The target was a limonene-1,2-epoxide hydrolase domain-containing protein from Alphaproteobacteria.

Target sequence: MSVEAEAKIREFLSVFHTGSLDTKQLSSYFSESATYLHRARHAEPLRGRSAIIEELEQQFTRYSDCACQIHAIASTDRQVFTERTDEVVMRRDGKRVSVLLCGIFDLDMEYRITNWREYWDMDDVLKQTSDVGA

Starting nanobody, numbered sequentially along the chain: QVQLVESGGRLVQTGGSLRLSCAASGDTFGTNIMGWFRQAPGKEREFVAAIELEEQITYYADSVAGRFTISRDNAKNTVALQMNSLKPEDTAIYYCAAMGLPTPFTLEVYWGQGTQVTVSS

Structure prediction before any mutation:
Amino acid sequence: MSVEAEAKIREFLSVFHTGSLDTKQLSSYFSESATYLHRARHAEPLRGRSAIIEELEQQFTRYSDCACQIHAIASTDRQVFTERTDEVVMRRDGKRVSVLLCGIFDLDMEYRITNWREYWDMDDVLKQTSDVGA
Amino acid sequence: QVQLVESGGRLVQTGGSLRLSCAASGDTFGTNIMGWFRQAPGKEREFVAAIELEEQITYYADSVAGRFTISRDNAKNTVALQMNSLKPEDTAIYYCAAMGLPTPFTLEVYWGQGTQVTVSS
């Protein structure tokens, strides 16, 4: 259990609670060679801090107002486990999408993220897809 | 651009069966899920069924589970929806969808033009 590691991840997640992404601030949370799995079972990991920031920028072209609600948080010495509901507003139609997920973060000795993996339910997402224009 | 063409919608009686088909063409890069949504008059479009193209994992709305089966035809860009034990509540325009899902929030959906299914009592 690491209170400091948990505090770092709470801080990281709070960066997303704005209408625009502060990519300079976000960049400071990752090691240079960090990896990120958006969908742990199916996706190839993104490799490198720059690739992760580019991906997050692309994501924010599609949604805004991300709110990460932590329901449970736990840690080992170098891992943080979060159960969250993440809620966003989709730019294409203004609707709110709310997804229950588990996010796992591996940290280095300086508390930078070295690996970020997310687990979420495809059925949940499919059932929230509604009629939107092209 | 993915282009989707549905076929097979028609009038059937309650308890009947119907098979819908969807052919995808054009640029399918990044598309890894295909499926069916439906829209009844005065309602929002709702999810019906989907299949992950490589893993062939299937998903169904609760209202159709056990009655509908989504499958991938031997041609990799074609999916089918077998609809059994049809009810009047299944009356809707059925839309084929092709989807890319890198994250739960970056869903890109390409829609077909729709095919009408009408279930008479």

None of these binders was made or assayed, so every structure and binding effect here is a prediction.

The first variant combined A50→P with V109→P, and computed binding went down sharply. Binder A50, in CDR2, had rested against target L126, while V109, in CDR3, had grazed target T129. The variant could not be placed reliably on the target. Proline restricts the backbone and removes an amide hydrogen, so either replacement may have distorted the nanobody.

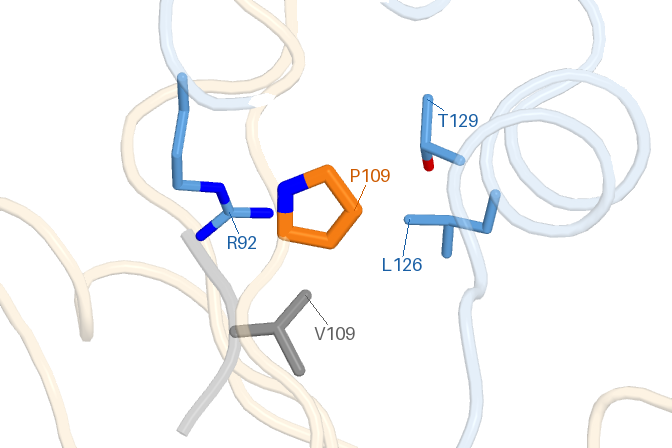
V109→P near target R92, L126 and T129, with the old side chain in gray, the new one in orange and target residues in blue. Each close-up shows one of several predicted models, with close polar atoms joined by dashes; some don't hold up in repeat predictions, and the text doesn't count them.

P104→V with F105→V, both in CDR3, gave a predicted loss. Binder P104 had nestled against target V99, W120 and V125, and F105 had reached target Y63, D86, V88, V97 and V99. The valines made only glancing contacts, suggesting that they filled this largely hydrophobic site poorly.

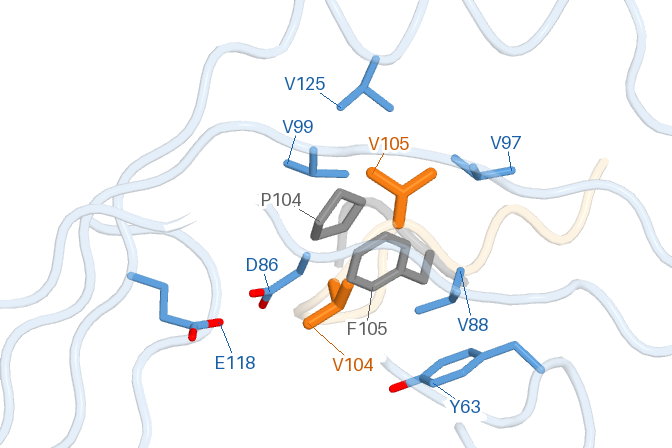
P104→V and F105→V with target Y63, V88, V99 and V125.

Pairing E52→I in CDR2 with L107→F in CDR3 was computed to be unfavorable. Binder E52 had formed a salt bridge with target R39, and L107 had leaned on target T129. Isoleucine cannot maintain that charge pair, but with no dependable model of the complex, the cause remained uncertain.

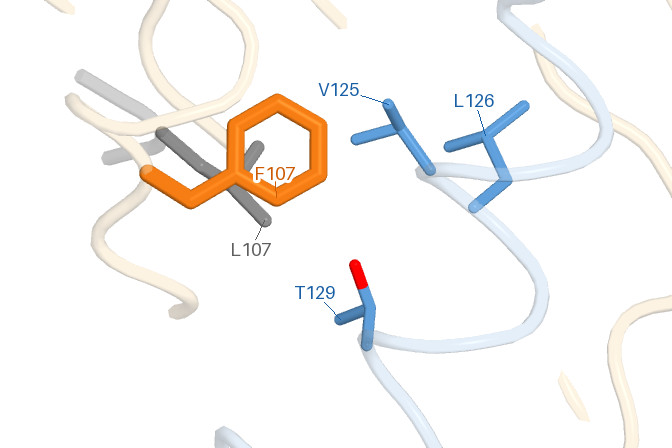
L107→F beside target V125, L126 and T129.

With P102→R and E108→D in CDR3, the modelled interaction got stronger. Binder P102 had only brushed target H38, R39 and W120, whereas arginine hydrogen-bonded to H38 and formed a salt bridge with target E55. D108 preserved the glutamate's salt bridge to target R62. The arginine's new contacts were the likelier explanation, although neither replacement was tried alone. This variant became the baseline.

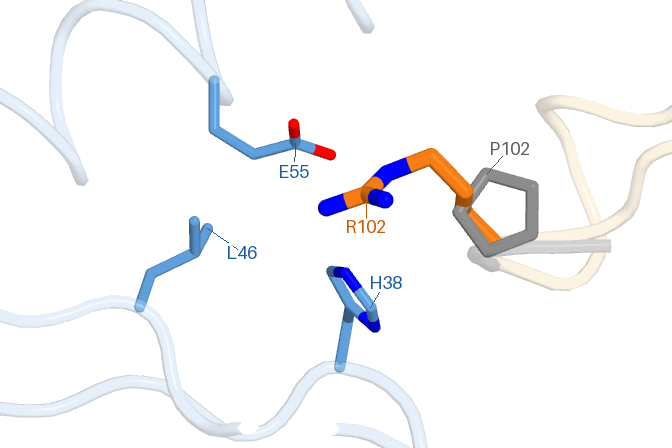
P102→R with target H38, L46 and E55.

T106→Y, a single CDR3 replacement, produced a predicted gain. Threonine had contacted Q59 and R62 on a target helix, and tyrosine extended that footprint to target E55 and Q58. Its broad ring probably covered more of these long polar side chains. Y106 was carried into the baseline.

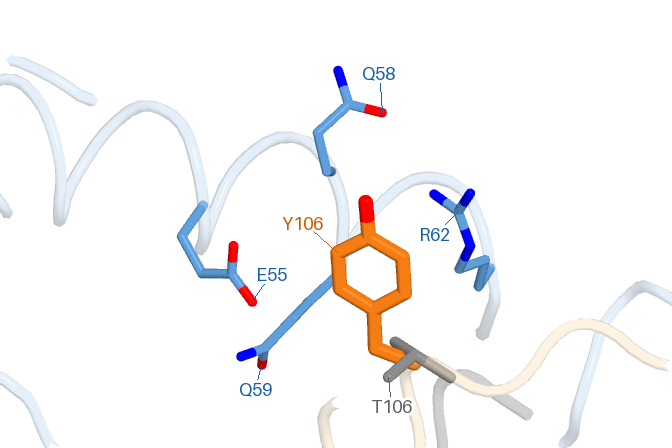
T106→Y against target E55, Q58, Q59 and R62.

Y59→D in CDR2 was predicted to be severely damaging. The tyrosine had lain against target M122 and L126. Aspartate gave up both contacts and put a negative charge beside target D123, while the salt bridge from binder D62 to target K127 disappeared. Lost packing and charge repulsion probably both contributed.

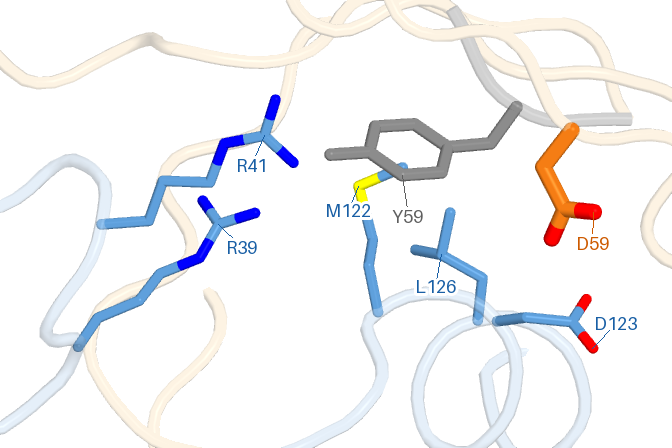
Y59→D near target M122, D123 and L126.

Computed binding fell with Y106→L. Where tyrosine had spanned target E55, Q58, Q59 and R62, leucine found no consistent partner. Hydrophobicity alone therefore seemed insufficient here, and the ring's reach and flat face were probably what suited this helix.

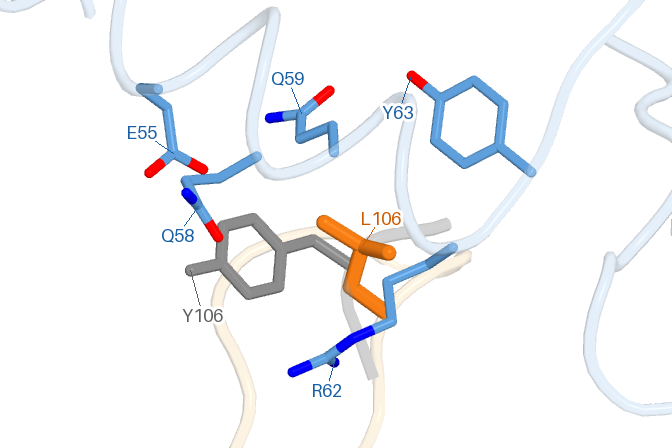
Y106→L beside target E55, Q58, Q59 and R62.

I33→M in CDR1, together with Y59→K, weakened the modelled interaction. Methionine retained isoleucine's contact with target M122 and added L126. Lysine still touched L126 and formed a salt bridge with target D123, but lost M122. Elsewhere, binder D62 lost its bridge to target K127, and binder E44 approached the like-charged target D131. A new salt bridge thus did not ensure a predicted gain, though the two replacements could not be judged separately.

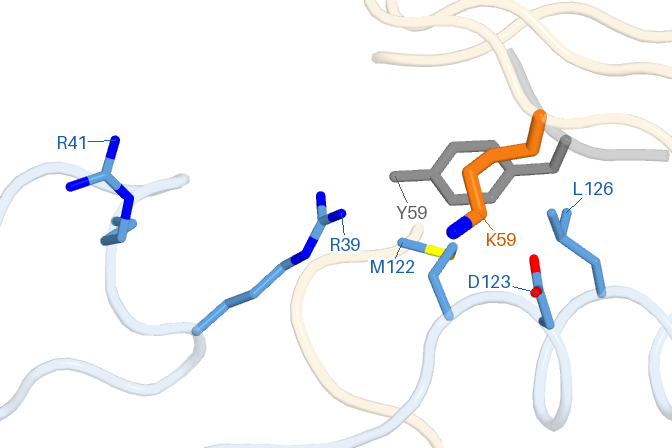
Y59→K near target M122, D123 and L126.

L101→V and V109→N in CDR3 were predicted to be tolerated, with essentially no change. Valine kept leucine's contacts with target W120 and M122. Asparagine only skimmed target R92, which V109 had contacted in the baseline, and T129. Position 101 apparently accepted a smaller hydrophobic residue, but the baseline was retained.

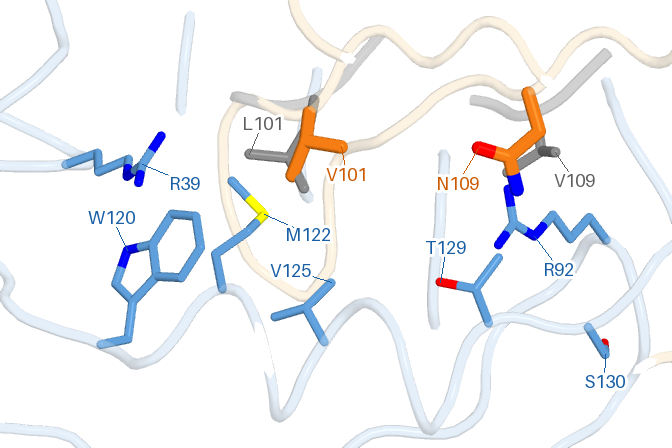
L101→V and V109→N with target R92, W120, M122 and T129.

Combining Y59→L with R102→E led to a large predicted loss. Leucine touched target D123 in place of M122 and L126. Glutamate lost the arginine's hydrogen bonding to target H38 and could not pair with the acidic target E55. Binder E52 also lost its bridge to target R39. The charge reversal was a plausible cause, but both sites had given up contacts.

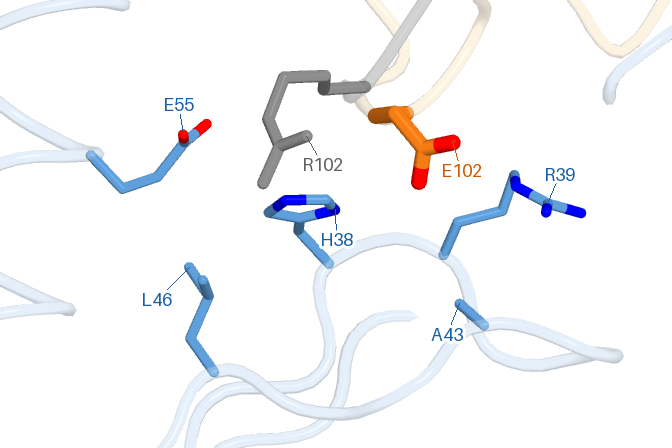
R102→E near target H38, R39 and E55.

P104→V with F105→N was computed to be highly unfavorable. Valine kept only target W120 from the proline's partners, and asparagine kept only target Y63 and V88 from the phenylalanine's. Neighboring binder Y106 also lost most of its helix contacts. Because the earlier variant with two valines shared V104 and fared less badly, this hydrophobic site seemed to suit a polar amide at 105 even less than valine.

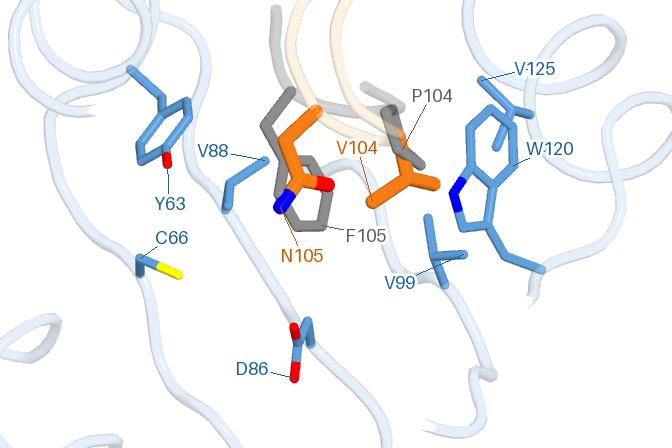
P104→V and F105→N with target Y63, V88, V99 and W120.

Computed binding went down when P104→I accompanied L107→F. Isoleucine held target V99 and W120 but lost V125. Phenylalanine picked up V125 and kept target T129, while losing the backbone hydrogen bond that L107 made to target R92 in the baseline. Extra bulk did not appear to help, perhaps because proline's ring also shaped the loop.

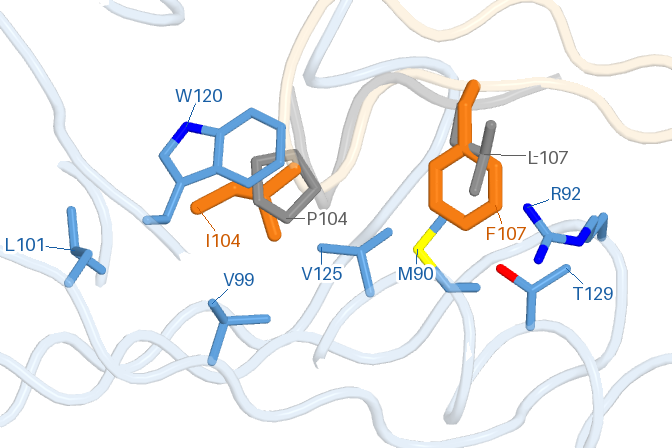
P104→I and L107→F with target R92, V99, W120, V125 and T129.

The modelled interaction became much weaker with L101→D and L107→P. Aspartate exchanged leucine's contacts with target W120 and M122 for a salt bridge to target R39 and a hydrogen bond to H42. Proline touched target V125 but lost R92 and T129. Binder R102 and T103 also lost contacts with target H38, suggesting a wider disturbance of CDR3 that the new polar interactions could not offset.

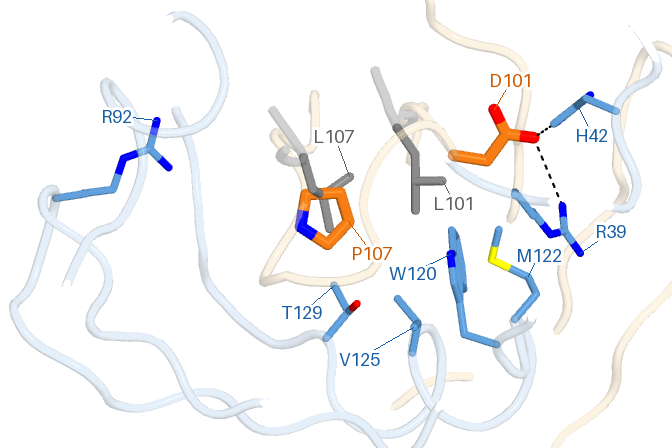
L101→D and L107→P with target R39, H42, W120, M122 and T129.

I33→R with Y106→N was predicted to be very damaging. Binder I33 had contacted target M122, and Y106 had covered the target helix from E55 to R62. No trustworthy binding arrangement emerged, so contacts could not explain the result. Placing a charge beside methionine and removing the ring were both possible causes.

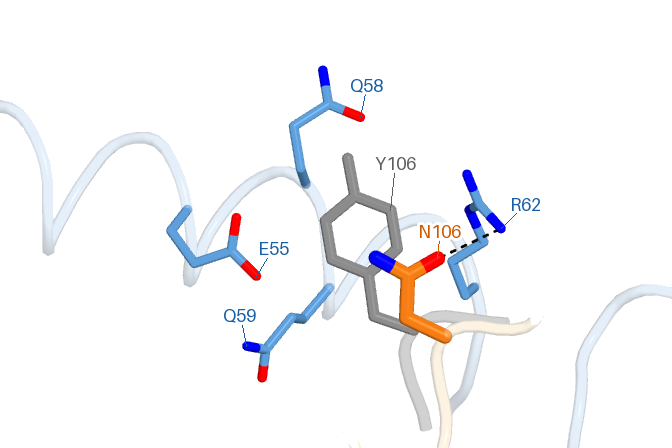
Y106→N beside target E55, Q58, Q59 and R62.

Y59→R with L101→I was predicted to be advantageous. Arginine kept the tyrosine's contacts with target M122 and L126 and added a salt bridge to D123, despite lying near the positive target R39. Unlike lysine in the earlier variant, it supplied the charge while preserving both hydrophobic contacts. Isoleucine retained target M122 and traded W120 for V125. Neither replacement was isolated, so the credit belonged to the pair, and both entered the baseline.

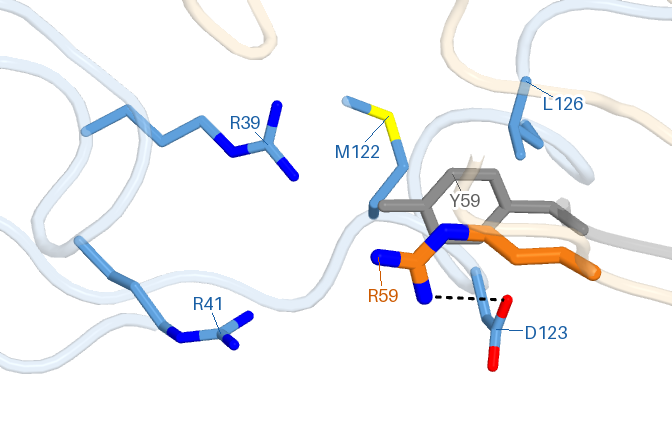
Y59→R near target R39, M122, D123 and L126.

That variant was the best overall, carrying Y59→R, L101→I, P102→R, T106→Y and E108→D. Its interface was modelled with confidence, and it showed a large predicted gain over the starting nanobody.

Final sequence: QVQLVESGGRLVQTGGSLRLSCAASGDTFGTNIMGWFRQAPGKEREFVAAIELEEQITRYADSVAGRFTISRDNAKNTVALQMNSLKPEDTAIYYCAAMGIRTPFYLDVYWGQGTQVTVSS

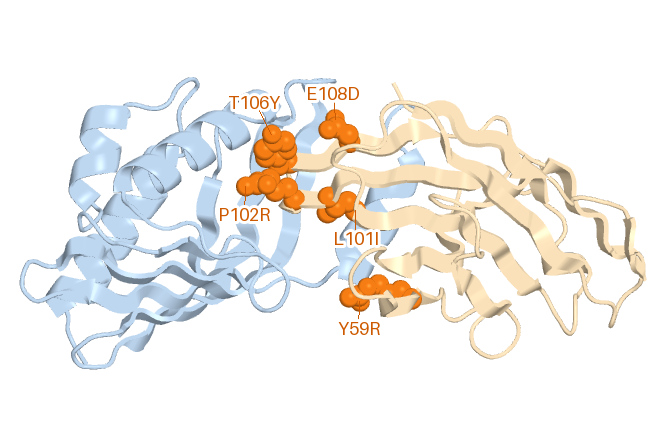
The whole final complex, with the target in pale blue, the binder in pale orange and the side chains that differ from the start as orange spheres.

The predictions favored a binder that filled the target's hydrophobic site around Y63, V88, V97, V99 and W120 with proline at 104 and phenylalanine at 105, and laid tyrosine at 106 along target Q58, Q59 and R62. Target M122, V125 and L126 formed a second nonpolar patch, covered by binder I33, F47, A50, M99 and an aliphatic residue at 101. Around these patches, the favored design matched charges: binder R102 with target E55, R59 with D123, E52 with R39, and D108 with R62.

The predictions argued against an acid at binder position 59 and leucine at 106. With less certainty, since these replacements came in pairs, they also disfavored acids at 101 or 102, small or polar residues at 105, phenylalanine at 107, and new prolines at 50, 107 or 109. Added salt bridges accompanied predicted gains only where the existing hydrophobic contacts were largely preserved.